An arginine on a helix of this acylphosphatase, from the Rhizobium/Agrobacterium group, stood out at the binding site, reaching toward an aspartate of the starting nanobody. Every structure and binding effect described here was computed, and none was measured.

Target sequence: MQAQREIMVIHGRFDPAPFLAWIVRHARKLGLHNEIAHASGDRIELRTEGPDELLSALEMACLLGPIEAWIDTIDRNLVHEHACDPCSPAFSPPPKNAP

Starting nanobody, numbered sequentially rather than by an antibody scheme: QVQLQESGGGLVQAGGSLRLSCAASGSGSIIVLVDWDRQAPGKQRELVATIDYNGNADYADSVKGRFTISRDNAKNTVYLQMNSLKPEDTAVYYCNADIYIGGRVRPPYWGQGTQVTVSS

Structure prediction before any mutation:
Amino acid sequence: MQAQREIMVIHGRFDPAPFLAWIVRHARKLGLHNEIAHASGDRIELRTEGPDELLSALEMACLLGPIEAWIDTIDRNLVHEHACDPCSPAFSPPPKNAP
Amino acid sequence: QVQLQESGGGLVQAGGSLRLSCAASGSGSIIVLVDWDRQAPGKQRELVATIDYNGNADYADSVKGRFTISRDNAKNTVYLQMNSLKPEDTAVYYCNADIYIGGRVRPPYWGQGTQVTVSS
């Protein structure tokens, strides 16, 4: 599957810490890369990367959310990048090994 | 500035127990998720256990039933209780965490690692 990069903006009313944990858990189950660029009680910005089908599954998980979350909208914006950057940034966190 | 500190490693005989701690410093920081990884000499780093803010925990098959991960929100600390230790559990153990602070979650913070050595 060809990977896509998107910015997902989640609008609503929620407690950031429990909802962020929900998002990270579901992204991991889907094998998606994600980065949380902003998080407050009414807006979360995710930079995500993966196959479109899995990104859509993550969106659905966010819409369902934990019991305390109220989701108004999720805006998905495709981020177009040219052919592979020749190198990853020199500064990267260590990779995790999944079981 | 947020820092992670692992502690609780050491030398223990097979069948023994150790409890590792991973504490986040920094006013207003909240641990969203913690992974405990380990790396033995000459081997790839592997995920041992994970726990998130909501208390959901997962374990590698090699440690299920022997290790228990837990969190103490008041101390902003995550624990890994390691029971029935085997020589193959010998490794450097690392915590790494997603931390919510200042309206965002920063890239994973990593501790320095703590050595666990299990002798027969």

That arginine was R28, and its salt bridge was with binder D35. The same helical stretch of the target presented P16, A17, P18, L20, A21, V24 and R25, mostly to CDR1 and CDR2, while CDR3 reached the neighboring strand from E35 to S40. Each mutant was built on the current lead, initially the starting nanobody, and compared with it.

## Mutant 1: D98Y

Carrying D98Y in CDR3, the binder was predicted to be essentially unchanged in binding. The aspartate had only grazed target V24, whereas the tyrosine lay against target I36 and hydrogen-bonded to its backbone. The pose shifted, bringing binder V32, V105 and W110 against target A17, A39 and P93, respectively. However, binder Y100 lost its packing on L20 and A39 and its hydrogen bond to the A39 backbone. Gains and losses apparently canceled, and the substitution was not kept.

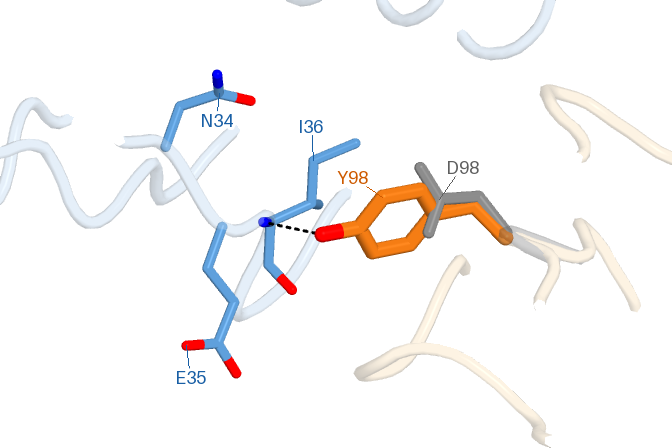
D98Y near target N34, E35 and I36, with the old binder laid onto the new pose; in the close-ups the old side chain is gray, the new one orange and the target blue. Here and below, any dashes link polar atoms that lie close in one sampled model; the text counts only contacts that most of the models share.

## Mutant 2: L33F

L33F, in CDR1, was computed to be strongly unfavorable for binding. The leucine had rested against target R28, and with phenylalanine no reliable pose emerged. An aromatic ring can stack on an arginine, but this one may have been too broad and rigid for the space beside the helix. Leucine stayed.

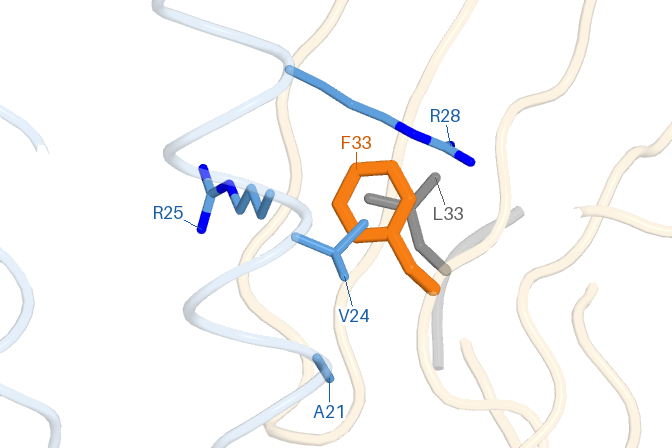
L33F with target A21, V24, R25 and R28.

## Mutant 3: N54R

With N54R in CDR2, the binder was expected to bind the target far worse. The asparagine had both packed against target P18 and hydrogen-bonded to its backbone. The mutant could not be placed with confidence, so its contacts could not be read. A long, charged side chain was plausibly a poor replacement for a compact amide so close to the helix, and it was dropped.

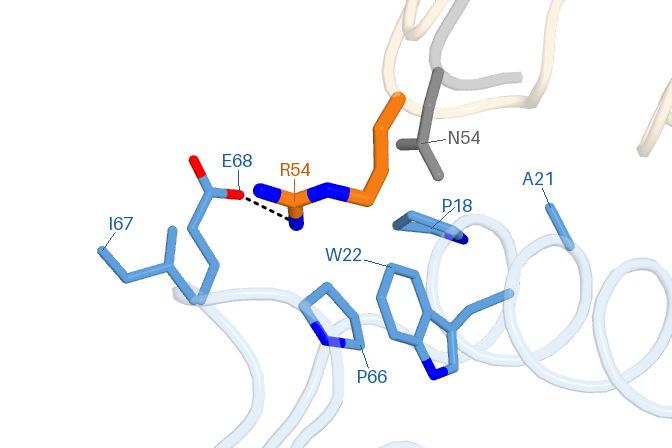
N54R with target P18, A21, W22 and P66 to E68.

## Mutant 4: G103L

Carrying G103L in CDR3, the binder was improved in predicted binding. The glycine had offered only a main-chain hydrogen bond to target A39. Leucine preserved that bond and laid its side chain across H38 and S40, the flanking residues that point out from the same face of the strand. The pose shifted, and binder W110 met target P93. Covering more of the strand without losing the backbone pairing probably explained the gain. This mutant became the current lead.

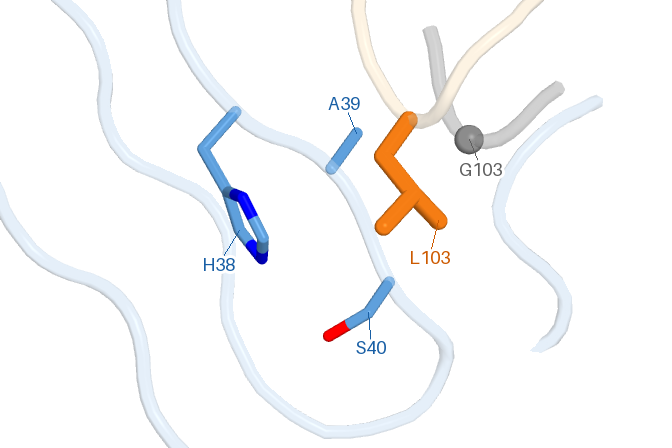
G103L with target H38, A39 and S40.

## Mutant 5: V32I

V32I, in CDR1, was predicted to be favorable for binding. Valine had sat on target L20 and A21; isoleucine held both and, with a shift in pose, also reached A17. Alanines leave low, nonpolar patches on a helix, and the extra carbon seemed to fill this one while keeping valine's branched shape. V32I joined G103L in the current lead.

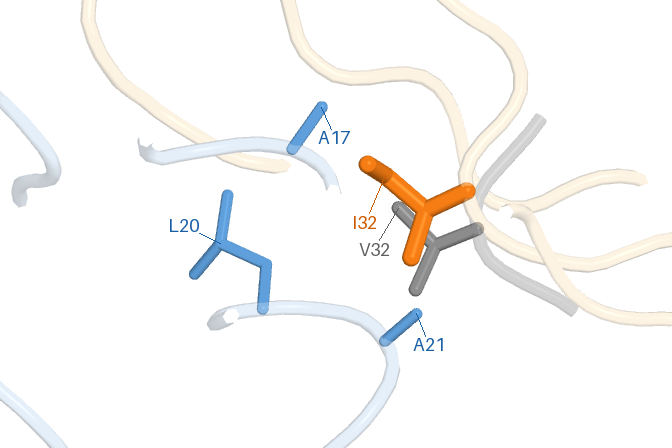
V32I with target A17, L20 and A21.

## Mutant 6: N54Y

With N54Y, the binder was computed to bind much more poorly. Locally little looked amiss: tyrosine retained the packing and backbone hydrogen bond at target P18 and added contact with A21, as did binder Y53. But binder D52 lost A21, and binder V105 lost a main-chain hydrogen bond to target I36. The ring may have been accommodated at the expense of the wider fit, although the contacts hardly accounted for so large a drop. It was not retained.

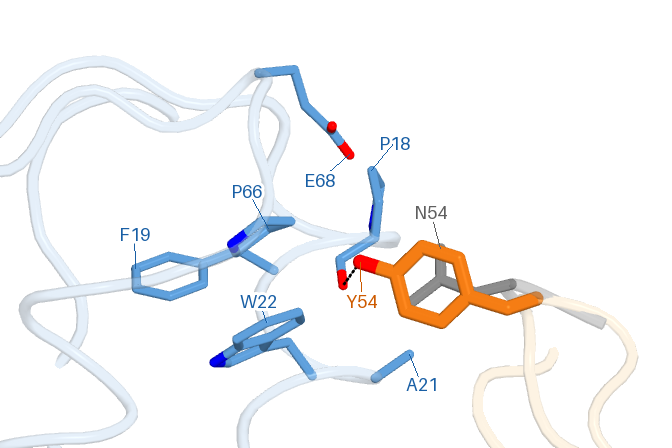
N54Y with target P18, F19, A21, W22, P66 and E68.

## Mutant 7: D52P

Carrying D52P in CDR2, the binder was severely impaired in modelled binding. The aspartate had lain against target A21, and the proline mutant had no trustworthy pose. Proline removes a backbone NH and restricts the chain, and here it also removed a short polar side chain that may have supported the CDR2 turn. The lead kept D52.

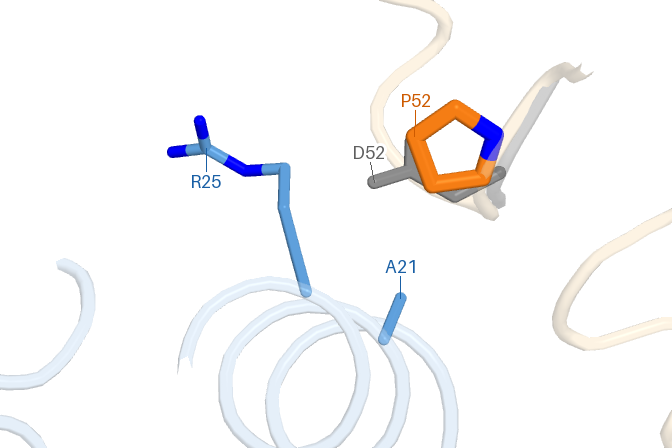
D52P, laid onto the earlier design's pose, with target A21 and R25.

## Mutant 8: L33S

L33S was predicted to be highly unfavorable for binding. No convincing complex was obtained, and serine would be too short and polar to reproduce leucine's packing against target R28. Taken with the phenylalanine result, this suggested a position needing nonpolar bulk of about leucine's size and shape. The substitution was discarded.

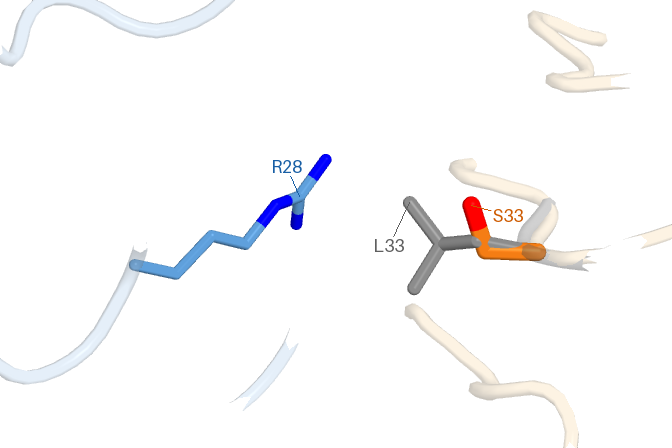
L33S, laid onto the earlier design's pose, with target R28.

## Mutant 9: D98Y

With D98Y made again, now on the V32I/G103L background, the binder was expected to bind about equally well. In place of the aspartate's glancing contact with target V24, the tyrosine merely brushed R28 and P89, and its earlier hydrogen bond to I36 did not recur. The same side chain had thus found different surroundings in the two backgrounds, with no clear benefit in either. The current lead stood.

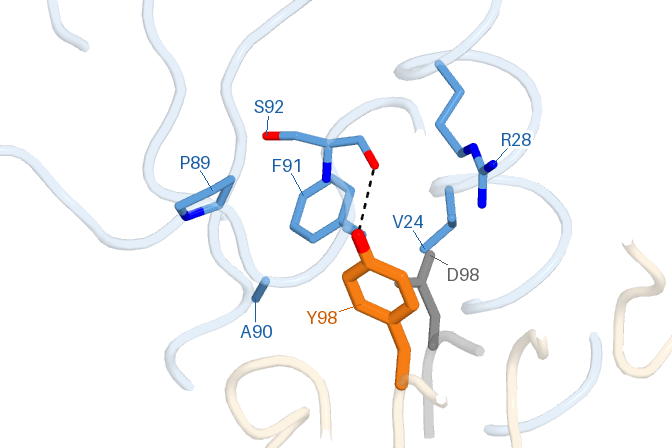
D98Y with target V24, R28 and P89 to S92.

## Mutant 10: I30L

Carrying I30L in CDR1, the binder showed little change in predicted binding. Isoleucine had packed against target A17, which leucine only skimmed. That loosening may have mattered little because binder I32 and Y53 also covered A17. Isoleucine was retained.

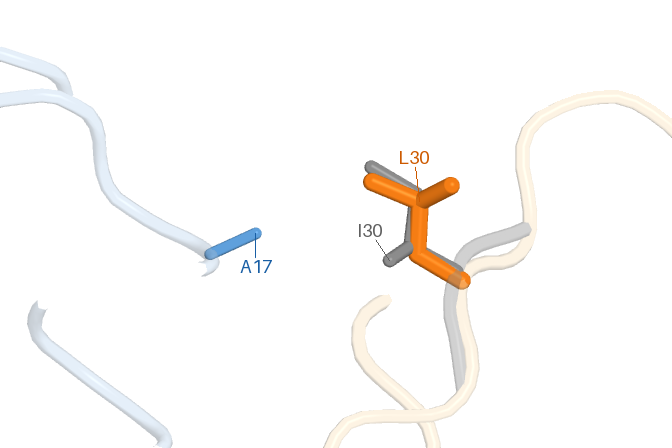
I30L with target A17.

## Mutant 11: L103I

L103I was computed to be unfavorable for binding. Isoleucine kept the main-chain bond to target A39 and the packing on H38, but no longer reached S40. Binder I30 also came away from target A17, and binder V105 lost its backbone bond to I36. Branching next to the main chain probably suited this strand less well than leucine's branching farther out, so hydrophobicity alone did not seem sufficient. Leucine remained.

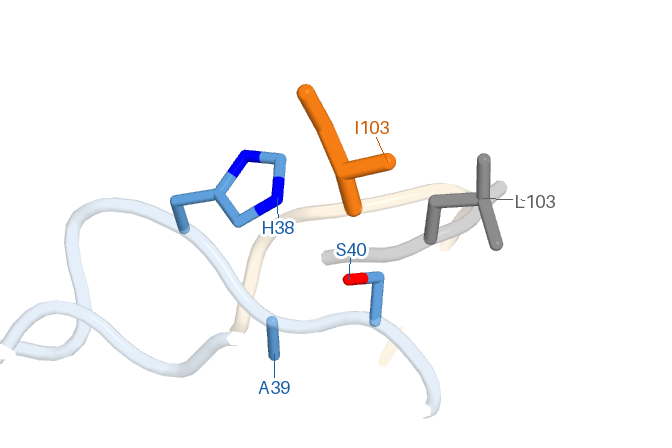
L103I with target H38, A39 and S40.

## Mutant 12: D52E

With D52E, the binder was predicted to bind far worse. Glutamate preserved the charge, yet where aspartate had fitted against target A21 there was now no dependable pose. Since proline had fared similarly, aspartate's particular length and geometry seemed to matter, whether for the fit against the helix or for the shape of the loop. D52 was kept.

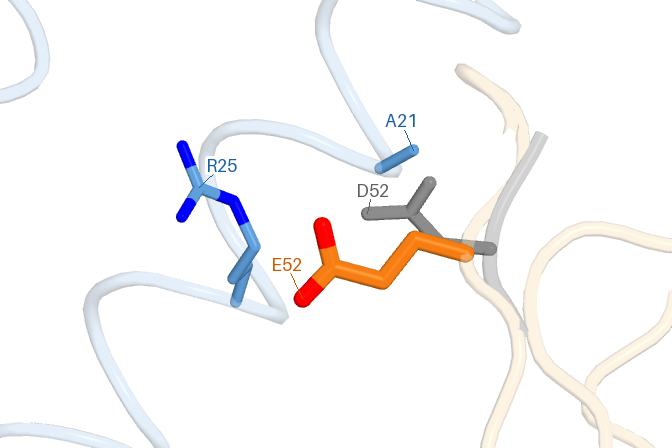
D52E, laid onto the earlier design's pose, with target A21 and R25.

## Mutant 13: N54Q

Carrying N54Q, the binder was impaired in computed binding. Glutamine still touched target P18 but lost the hydrogen bond to its backbone, and a new contact between binder L33 and target V24 did not compensate. The bond could not be the whole story, since tyrosine had kept it and done worse. All the replacements were larger than asparagine, suggesting that the site favored making the bond from a compact side chain. N54 stayed.

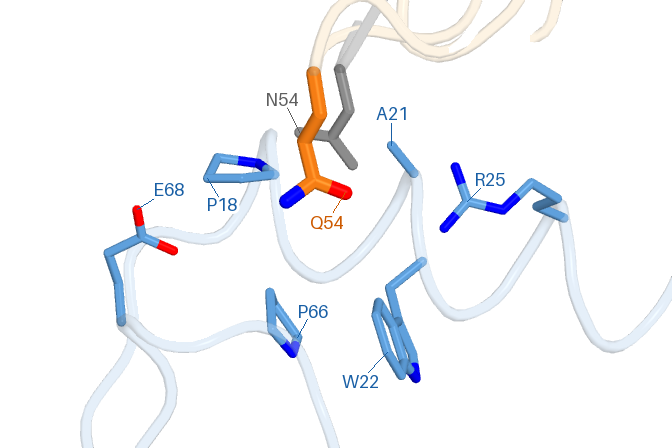
N54Q with target P18, A21, W22, R25, P66 and E68.

## Mutant 14: P107G

P107G, in CDR3, was favorable for predicted binding. Neither proline nor glycine made persistent contact with the target, but binder R104 gained a salt bridge to target E35. The effect was presumably indirect: releasing the proline's constraint may have let the loop settle with R104 closer to the carboxylate. P107G was carried into the current lead.

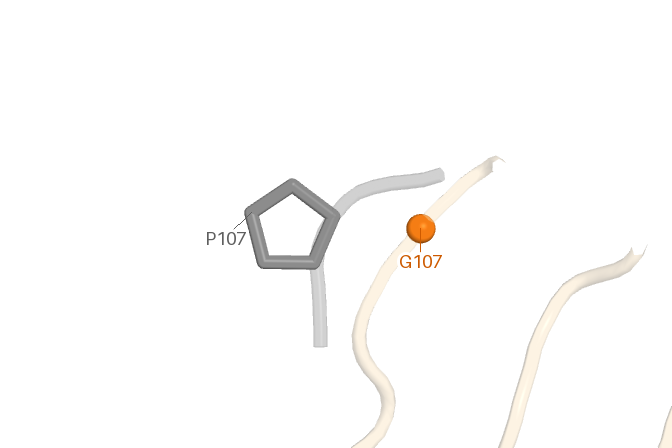
P107G, with no target residue close enough to be drawn.

## Mutant 15: T50R

With T50R in CDR2, the binder was expected to bind worse. Threonine had scarcely reached target R28. Arginine packed against it, but in doing so brought positive charges together, and binder R104 lost its contact with target A37. Repulsion probably outweighed the added packing, and the substitution was left out.

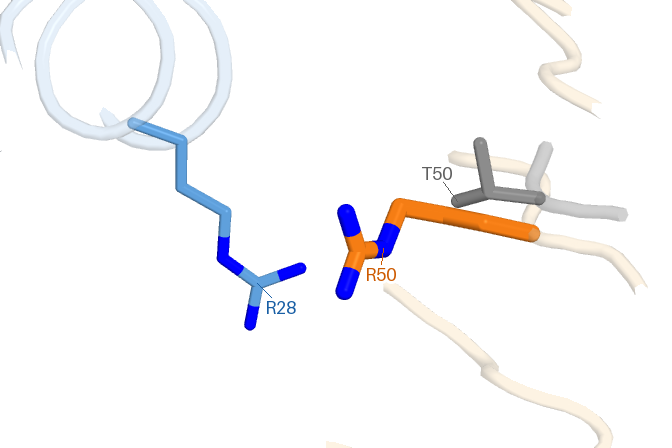
T50R with target R28.

## Mutant 16: N56S

Carrying N56S in CDR2, the binder was about the same in modelled binding. Serine lay against target R25 as asparagine had, suggesting that either small polar residue could serve there. The current lead was unchanged.

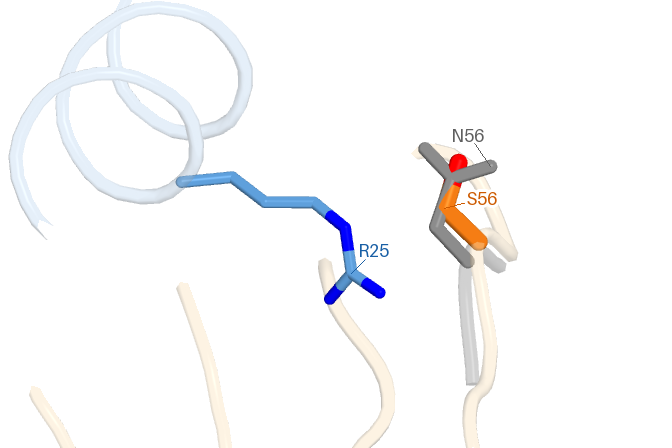
N56S with target R25.

## The final design and what the target wants

The best design was V32I/G103L/P107G. It was predicted to bind far better than the starting nanobody, with a confidently modelled interface.

Final sequence: QVQLQESGGGLVQAGGSLRLSCAASGSGSIIILVDWDRQAPGKQRELVATIDYNGNADYADSVKGRFTISRDNAKNTVYLQMNSLKPEDTAVYYCNADIYIGLRVRGPYWGQGTQVTVSS

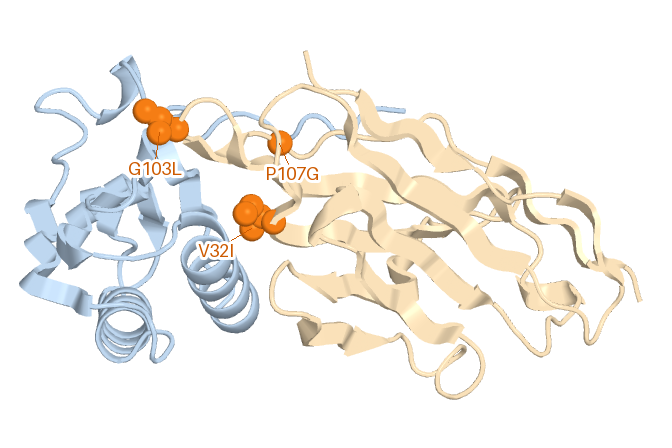
The final complex, with the target pale blue, the binder pale orange and the side chains that differ from the start as orange spheres.

On the helix, the predictions favored closely fitted aliphatic side chains: binder I32 over target A17, L20, A21 and V24, and L33 against V24 and R28. In CDR2 they favored the short polar residues D52 at A21 and N54 at P18. Binder D35 and D58 formed salt bridges with target R28 and R25, though neither was varied.

Along the strand, they favored main-chain pairing of binder L103 and V105 with target A39 and I36, with leucine spanning H38 and S40. Binder Y100 linked helix and strand, and glycine at 107 accompanied the salt bridge from R104 to target E35. Binder positions 30, 56 and 98 tolerated the substitutions tried.

The predictions argued against an aromatic or small polar residue at binder position 33, proline or a longer acid at 52, larger side chains at 54, isoleucine in place of leucine at 103, and a positive charge at 50 facing target R28.